Refining a minibinder against the chaperone FliS

A phenylalanine projects from one helix of the flagellar secretion chaperone FliS, at the edge of a surface that mixes hydrophobic, amide and charged side chains. This protein, from the Cyanobacteriota/Melainabacteria group, is the target of a 79-residue minibinder. Every structure and every verdict on binding below is computed, not measured.

Target sequence: MNQAVFNPYAQYQEAQYETAPRERLLLMLFDGLIRFNNAAIMAMQAKDNQKAHDCCLKVENILVELMATLNFDANKEVAQNLFDLYEFLQRQTVQANVKKDPAILNKIHHFYVDLKETWSQAARNIAIEKKRATA

Starting binder: MSPEKVQGMIDNLKKLLKEDPKNAEFHRRLAKMVLPRVKILIEDNKGDKKKVKKYKKQKDELEDLIDELSEQAEKNARQ

The predicted pose of the binder on its target:
């Protein structure tokens, strides 16, 4: 019988200076990606180039943090796929910002929603399994 | 993102299905995030017929893999 709890959050390193669970930190980063990508789209549509630039940089900085915190020792194949996704999203965001083209950001917005949904479900599954283990 | 890198992503997902089938639902969600990236690559490379042909073949391969992952995830949910 397999007693191990599947924890895909092991693909990310613990925060060095925080005691907050990495699950909460990661979901906050995905929320930031959703918020700032939407704000960048709106700023580009409004021709507010400075706001668009600032929001794209926030998206890019979050993506760099996500890549930097990956733990390739936990599951190399999962970590590599996530790294490649974040790198792709960063390149798309850079291109959108240079061109001020909101269509590029619209095409990739669903990745941020899908990431949040995927990791939210993982957090729920972990919480359910913890309750069963303490029963 | 080159066709070689796309193939690496697909091969990694195939390895995950083979070696870690109990977590197929999570791997299916990862695979479903690769597919739209391949569709964007097809659109962005319309002027390069060789690349488009490779990406379209990879798109089909990935769709088949997603179906396999879905079948495994359903099997896991039943037992």
């Amino acid at each position: 019988m397999n007693q191990a709890v599947f924890n895909p959050y092991a693909q990310y390193q613990e925060a060095q200076y925080e005691t907050a669970p990495r699950e909460r930190l990661l979901l906050m980063l995905f929320d930031g990606l959703i918020r700032f990508n939407n704000a960048a789209i709106m700023a580009m549509q409004a021709k507010d180039n400075q706001k668009a630039h600032d929001c794209c940089l926030k998206v890019e900085n979050i993506l760099v943090e996500l890549m930097a915190t990956l733990n390739f020792d936990a599951n190399k194949e999962v970590a590599q796929n996530l790294f490649d996704l974040y790198e792709f999203l960063q390149r798309q965001t850079v291109q959108a910002n240079v061109k001020k083209d909101p269509a590029i950001l619209n095409k990739i917005h669903h990745f941020y929603v899908d990431l949040k949904e995927t990791w939210s479900q993982a957090a729920r599954n972990i919480a359910i399994e913890k309750k069963r283990a303490t029963a | 993102m080159s066709p070689e890198k796309v193939q690496g992503m697909i091969d990694n997902l195939k390895k995950l299905l083979k070696e870690d089938p109990k977590n197929a639902e999570f791997h299916r969600r990862l695979a479903k995030m690769v597919l739209p990236r391949v569709k964007i690559l097809i659109e962005d490379n319309k002027g390069d017929k060789k690349k488009v042909k490779k990406y379209k073949k990879q798109k089909d391969e990935l769709e088949d893999l997603i179906d396999e992952l879905s079948e495994q995830a359903e099997k896991n949910a039943r037992q």

The binder's first helix runs past target E77 and D84. Its second lays F26 among target F6, P8, V78, T118 and W119, M33 against F111 and L115, and I40 against the projecting F88. Each candidate is made from, and compared with, the best design so far, called the template. Substitutions are always in the binder.

The first candidate, K5→V/R29→T, makes the modelled interaction much weaker. In the template, K5 forms salt bridges with target D84 and E87, and R29 rests against target T118. Both side chains become short and branched, but the resulting complex is too uncertain to show which change matters.

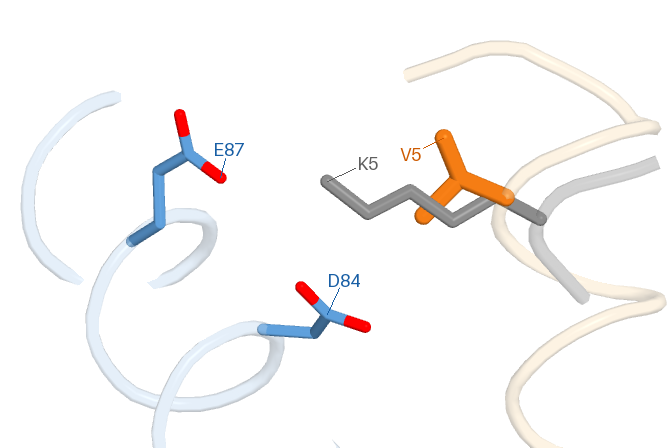
K5→V near target D84 and E87, with the old side chain gray, the new one orange and target residues blue. Dashes in these pictures mark polar contacts in a single prediction; the text counts only contacts that most of the models share.

H27→Y/R37→K comes out far ahead in the prediction. Y27 only grazes the target, while K37 keeps the arginine's contacts with target F88 and F111 but leaves L85. On the first helix, M9's backbone and N12 gain hydrogen bonds to target N81, suggesting that the binder settles differently. Neither substitution can be credited alone, and both enter the template.

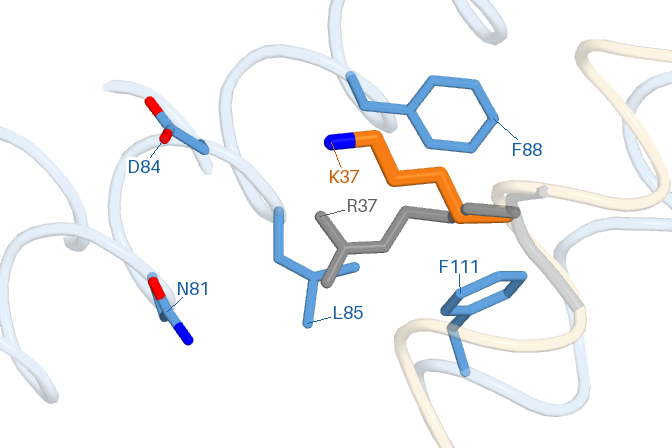
R37→K with target N81, D84, L85, F88 and F111.

K5→V, now on its own, is expected to enhance affinity and is carried forward. The lysine's remaining salt bridge, to target E87, gives way to valine lying against D84. Exposed ion pairs are often worth little, so compact packing may be the better bargain. The earlier setback may therefore reflect R29→T or the different template.

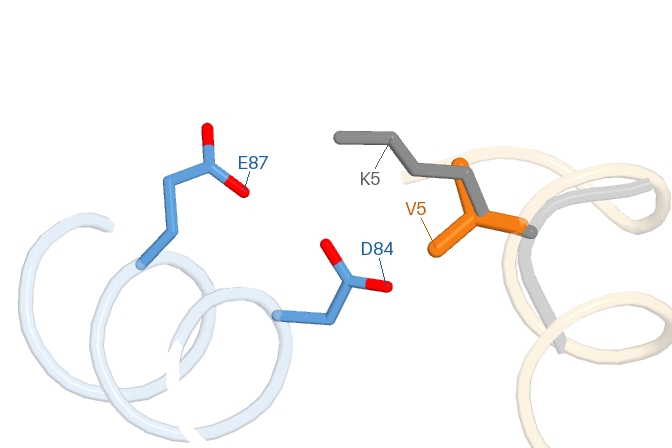
K5→V with target D84 and E87.

With V5→I/M9→R, the modelled interaction weakens sharply. I5 scarcely reaches target D84. R9 forms a salt bridge with that aspartate and keeps the backbone hydrogen bond to target N81, but N12 switches its hydrogen bond from N81 to Q80. The new ion pair evidently does not make up for the other changes.

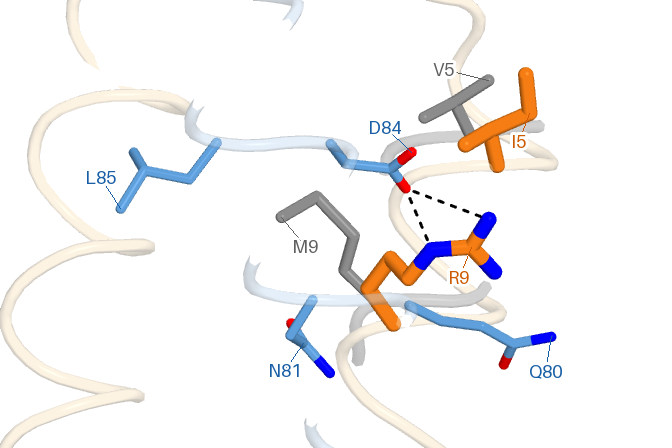
M9→R and V5→I with target Q80, N81, D84 and L85.

M9→K/M33→W is predicted to destabilize the complex severely, leaving no reliable binding arrangement. Both methionines sit in the interface, M9 against target N81 and D84, and M33 against L85, D114 and L115. Charge at the first position or a bulky ring at the second could be responsible.

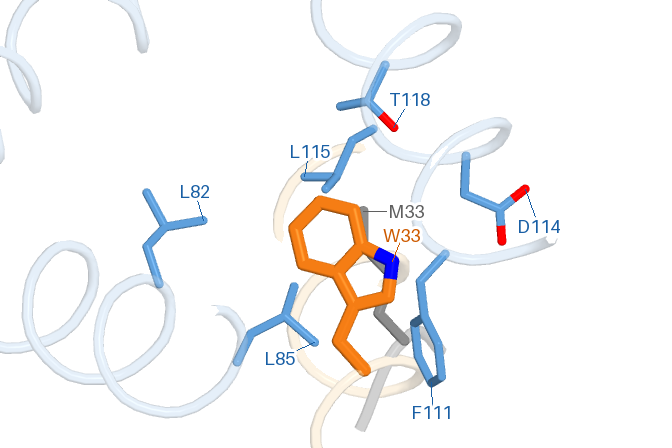
M33→W with target L82, L85, F111, D114, L115 and T118.

L13→Y leaves predicted binding about the same, so the template stands. The ring meets target N81 more fully than leucine does, and Y27 gains contact with target V78, but L16 loses it. The exchanges may simply cancel.

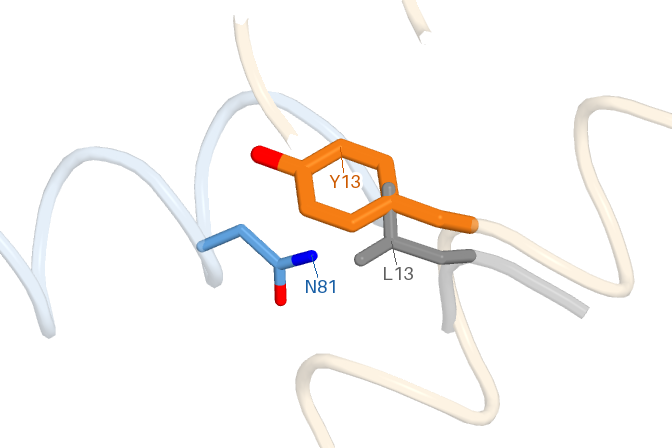
L13→Y beside target N81.

The candidate M1→D/M9→K falls far behind in the prediction. D1 trades packing against target R91 for a salt bridge, but approaches the like-charged E87. K9 still touches target D84, yet the hydrogen bonds from positions 9 and 12 to N81 disappear. Every positive charge tried at 9 accompanies a large loss, though always alongside another substitution.

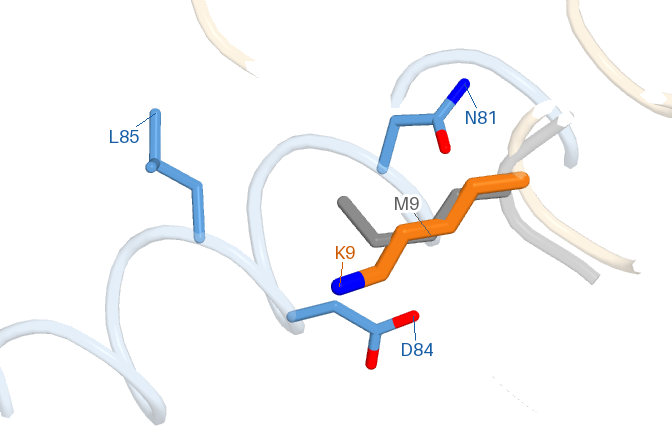
M9→K with target N81, D84 and L85.

L13→R is expected to reduce affinity greatly, and the binder can no longer be placed with confidence. Leucine only brushes target N81, so little direct contact is at stake. Since tyrosine is tolerated, charge is a likelier cause than size, perhaps because it disturbs packing between the binder's helices.

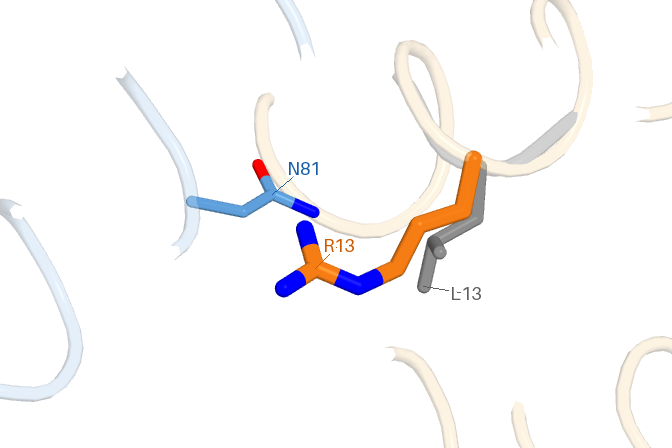
L13→R, laid onto the template's pose, beside target N81.

After I40→F, the modelled interaction is much weaker. Isoleucine touches target F88, K107 and F111. Phenylalanine keeps F88 and K107 but exchanges F111 for the polar Q92, and neighboring L41 loses F88. The branched aliphatic side chain appears to fit between the target's rings better than another ring does.

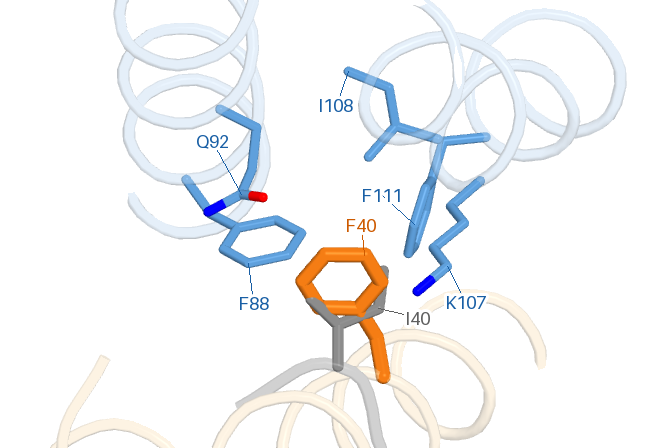
I40→F with target F88, Q92, K107, I108 and F111.

N23→M/L41→F also comes out far behind in the prediction. The loop asparagine lies against target F6, whereas methionine finds no stable partner. F41 still meets target F88, but I40 loses F111. Either end of the interface could account for the decline.

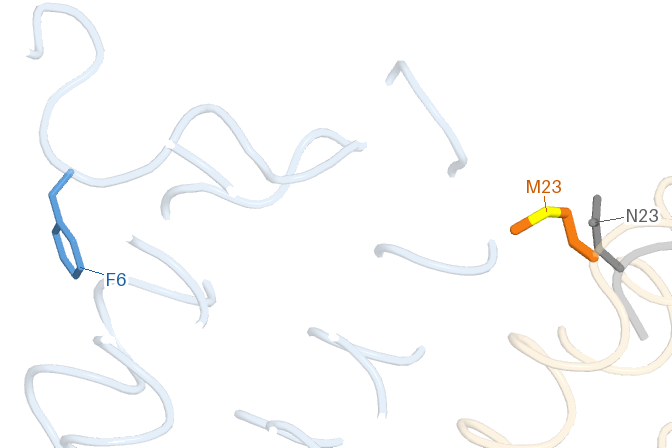
N23→M near target F6.

K22→R/L30→V is predicted to be strongly destabilizing and yields no trustworthy complex. In the template, K22 touches target Q3 and L30 touches V78. Valine is shorter than leucine and less suited to a helix, which is a possible explanation, although the arginine's part is unknown.

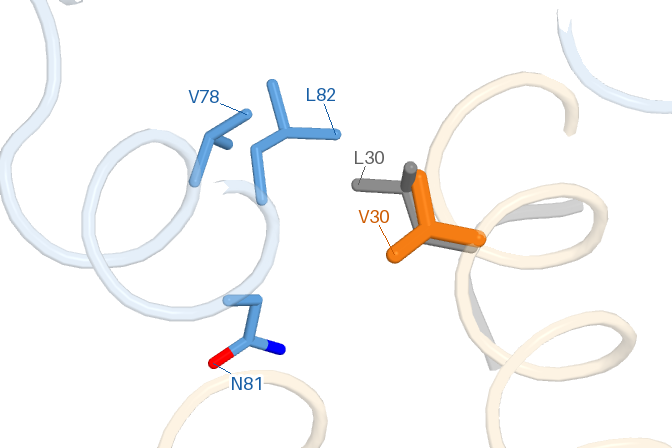
L30→V with target V78, N81 and L82.

G8→N makes little difference to the modelled interaction and is not kept. Both residues only skim target N81, so the added amide seems to have little to engage.

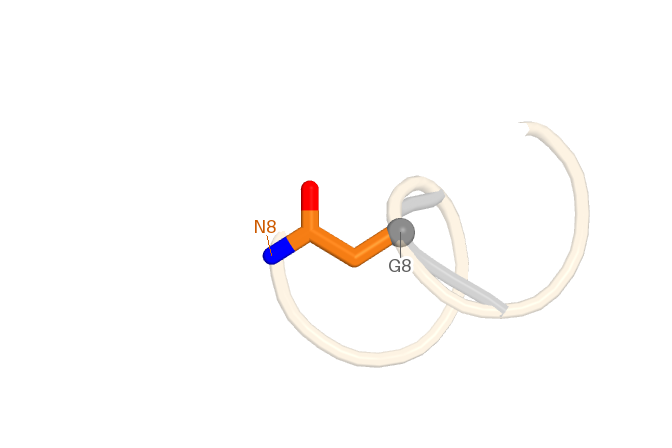
G8→N, with no target residue close enough to be drawn.

R29→Y/M33→I is expected to lower affinity steeply, and the binder's position becomes uncertain. R29 normally meets target T118, while M33 reaches L85, D114 and L115. Both positions have now figured repeatedly in large losses, which suggests that their long, flexible side chains matter, though neither is tested alone.

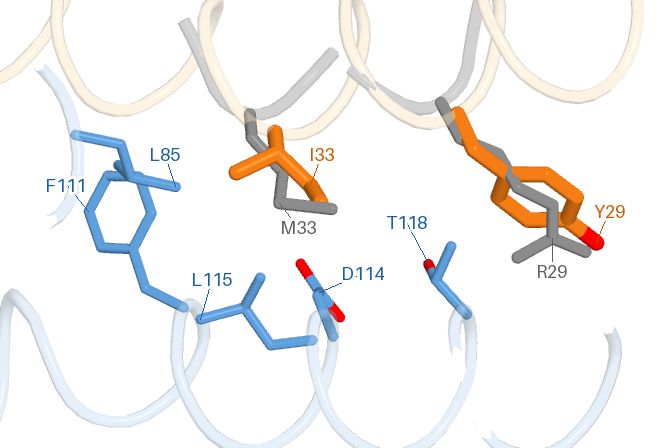
M33→I and R29→Y with target L85, F111, D114, L115 and T118.

L13→F/L41→D comes out roughly level in the prediction, leaving the template unchanged. Like tyrosine, F13 lies against target N81. D41 largely withdraws from target F88, I40 loses F111, and Y27 replaces L30 against V78. Unless the substitutions offset each other, leucine at 41 contributes little, and losing the I40 contact with F111 is not decisive by itself.

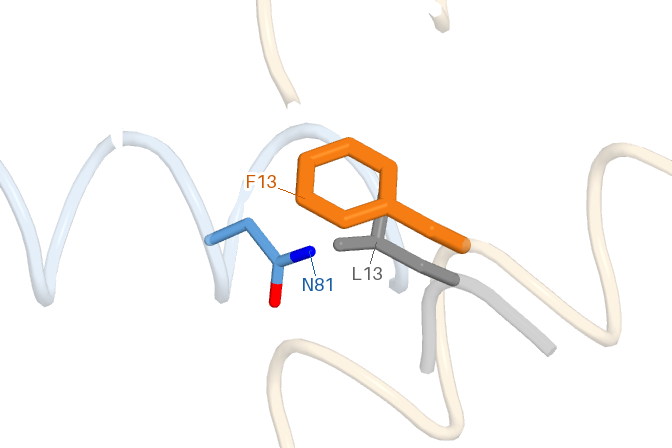
L13→F beside target N81.

E19→R/P36→G is predicted to stabilize the complex and becomes the template. E19 has no steady partner, whereas R19 hydrogen-bonds to target N75 and takes over from K15 in a salt bridge with E77. Glycine gives up most of proline's contact with target H110 and F111, while M33 gains F111 and F26 regains V78. Better charge matching and relief of a proline's strain on the helix are both plausible, but their effects cannot be separated.

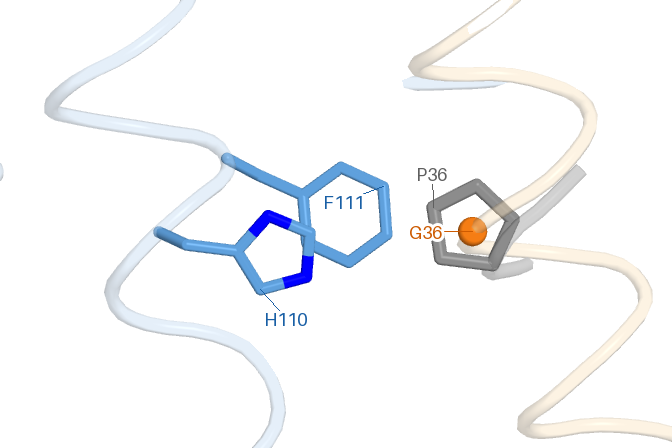
P36→G with target H110 and F111.

With L41→Y, expected affinity is essentially unchanged, and the substitution is not adopted. Tyrosine meets target F88 as leucine does, though D44 loses its hydrogen bond to target Q92. This tolerance of a ring hints that N23→M caused the loss seen with L41→F.

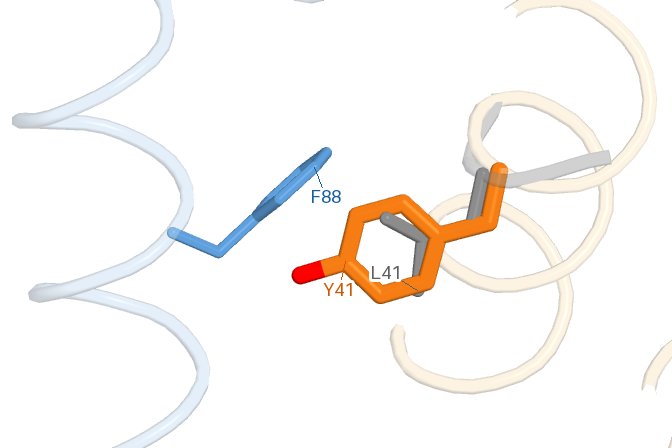
L41→Y beside target F88.

The best design carries K5→V/E19→R/H27→Y/P36→G/R37→K. Its modelled interface is confident, and it comes out far ahead of the starting binder in the prediction.

Final binder: MSPEVVQGMIDNLKKLLKRDPKNAEFYRRLAKMVLGKVKILIEDNKGDKKKVKKYKKQKDELEDLIDELSEQAEKNARQ

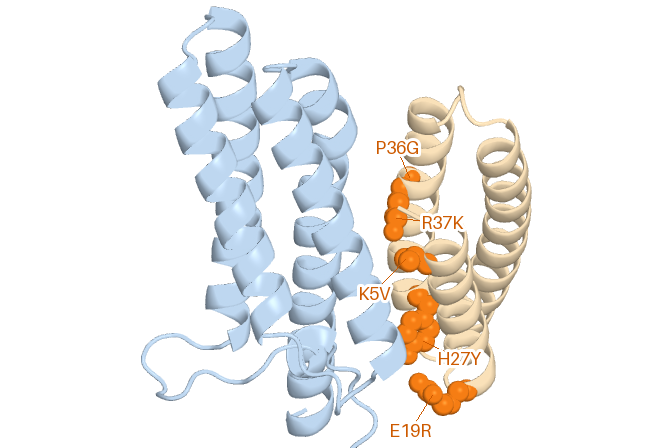
The final complex, with the target pale blue, the binder pale orange and side chains that differ from the start as orange spheres.

The predictions favor a binder that covers this target's hydrophobic patches with well-fitted side chains: aromatic F26 among target F6, P8, V78 and W119, flexible M33 across L85, F111 and L115, and branched I40 against F88 and F111. Along the first helix, they favor compact V5 beside target D84, uncharged M9 and the amide of N12 at N81, and positive R19 near N75 and E77. Y27, G36 and K37 belong to favored pairs of substitutions, with their individual worth unresolved.

Binder positions 8 and 41 appear permissive, and 13 accepts aromatic rings. The clearest things to avoid are arginine at 13 and phenylalanine at 40. Paired substitutions also argue, less firmly, against positive charge at 9 and against replacing N23, R29, L30 or M33. In these models, an extra salt bridge is no assurance of improvement when the surrounding packing and hydrogen bonds are disturbed.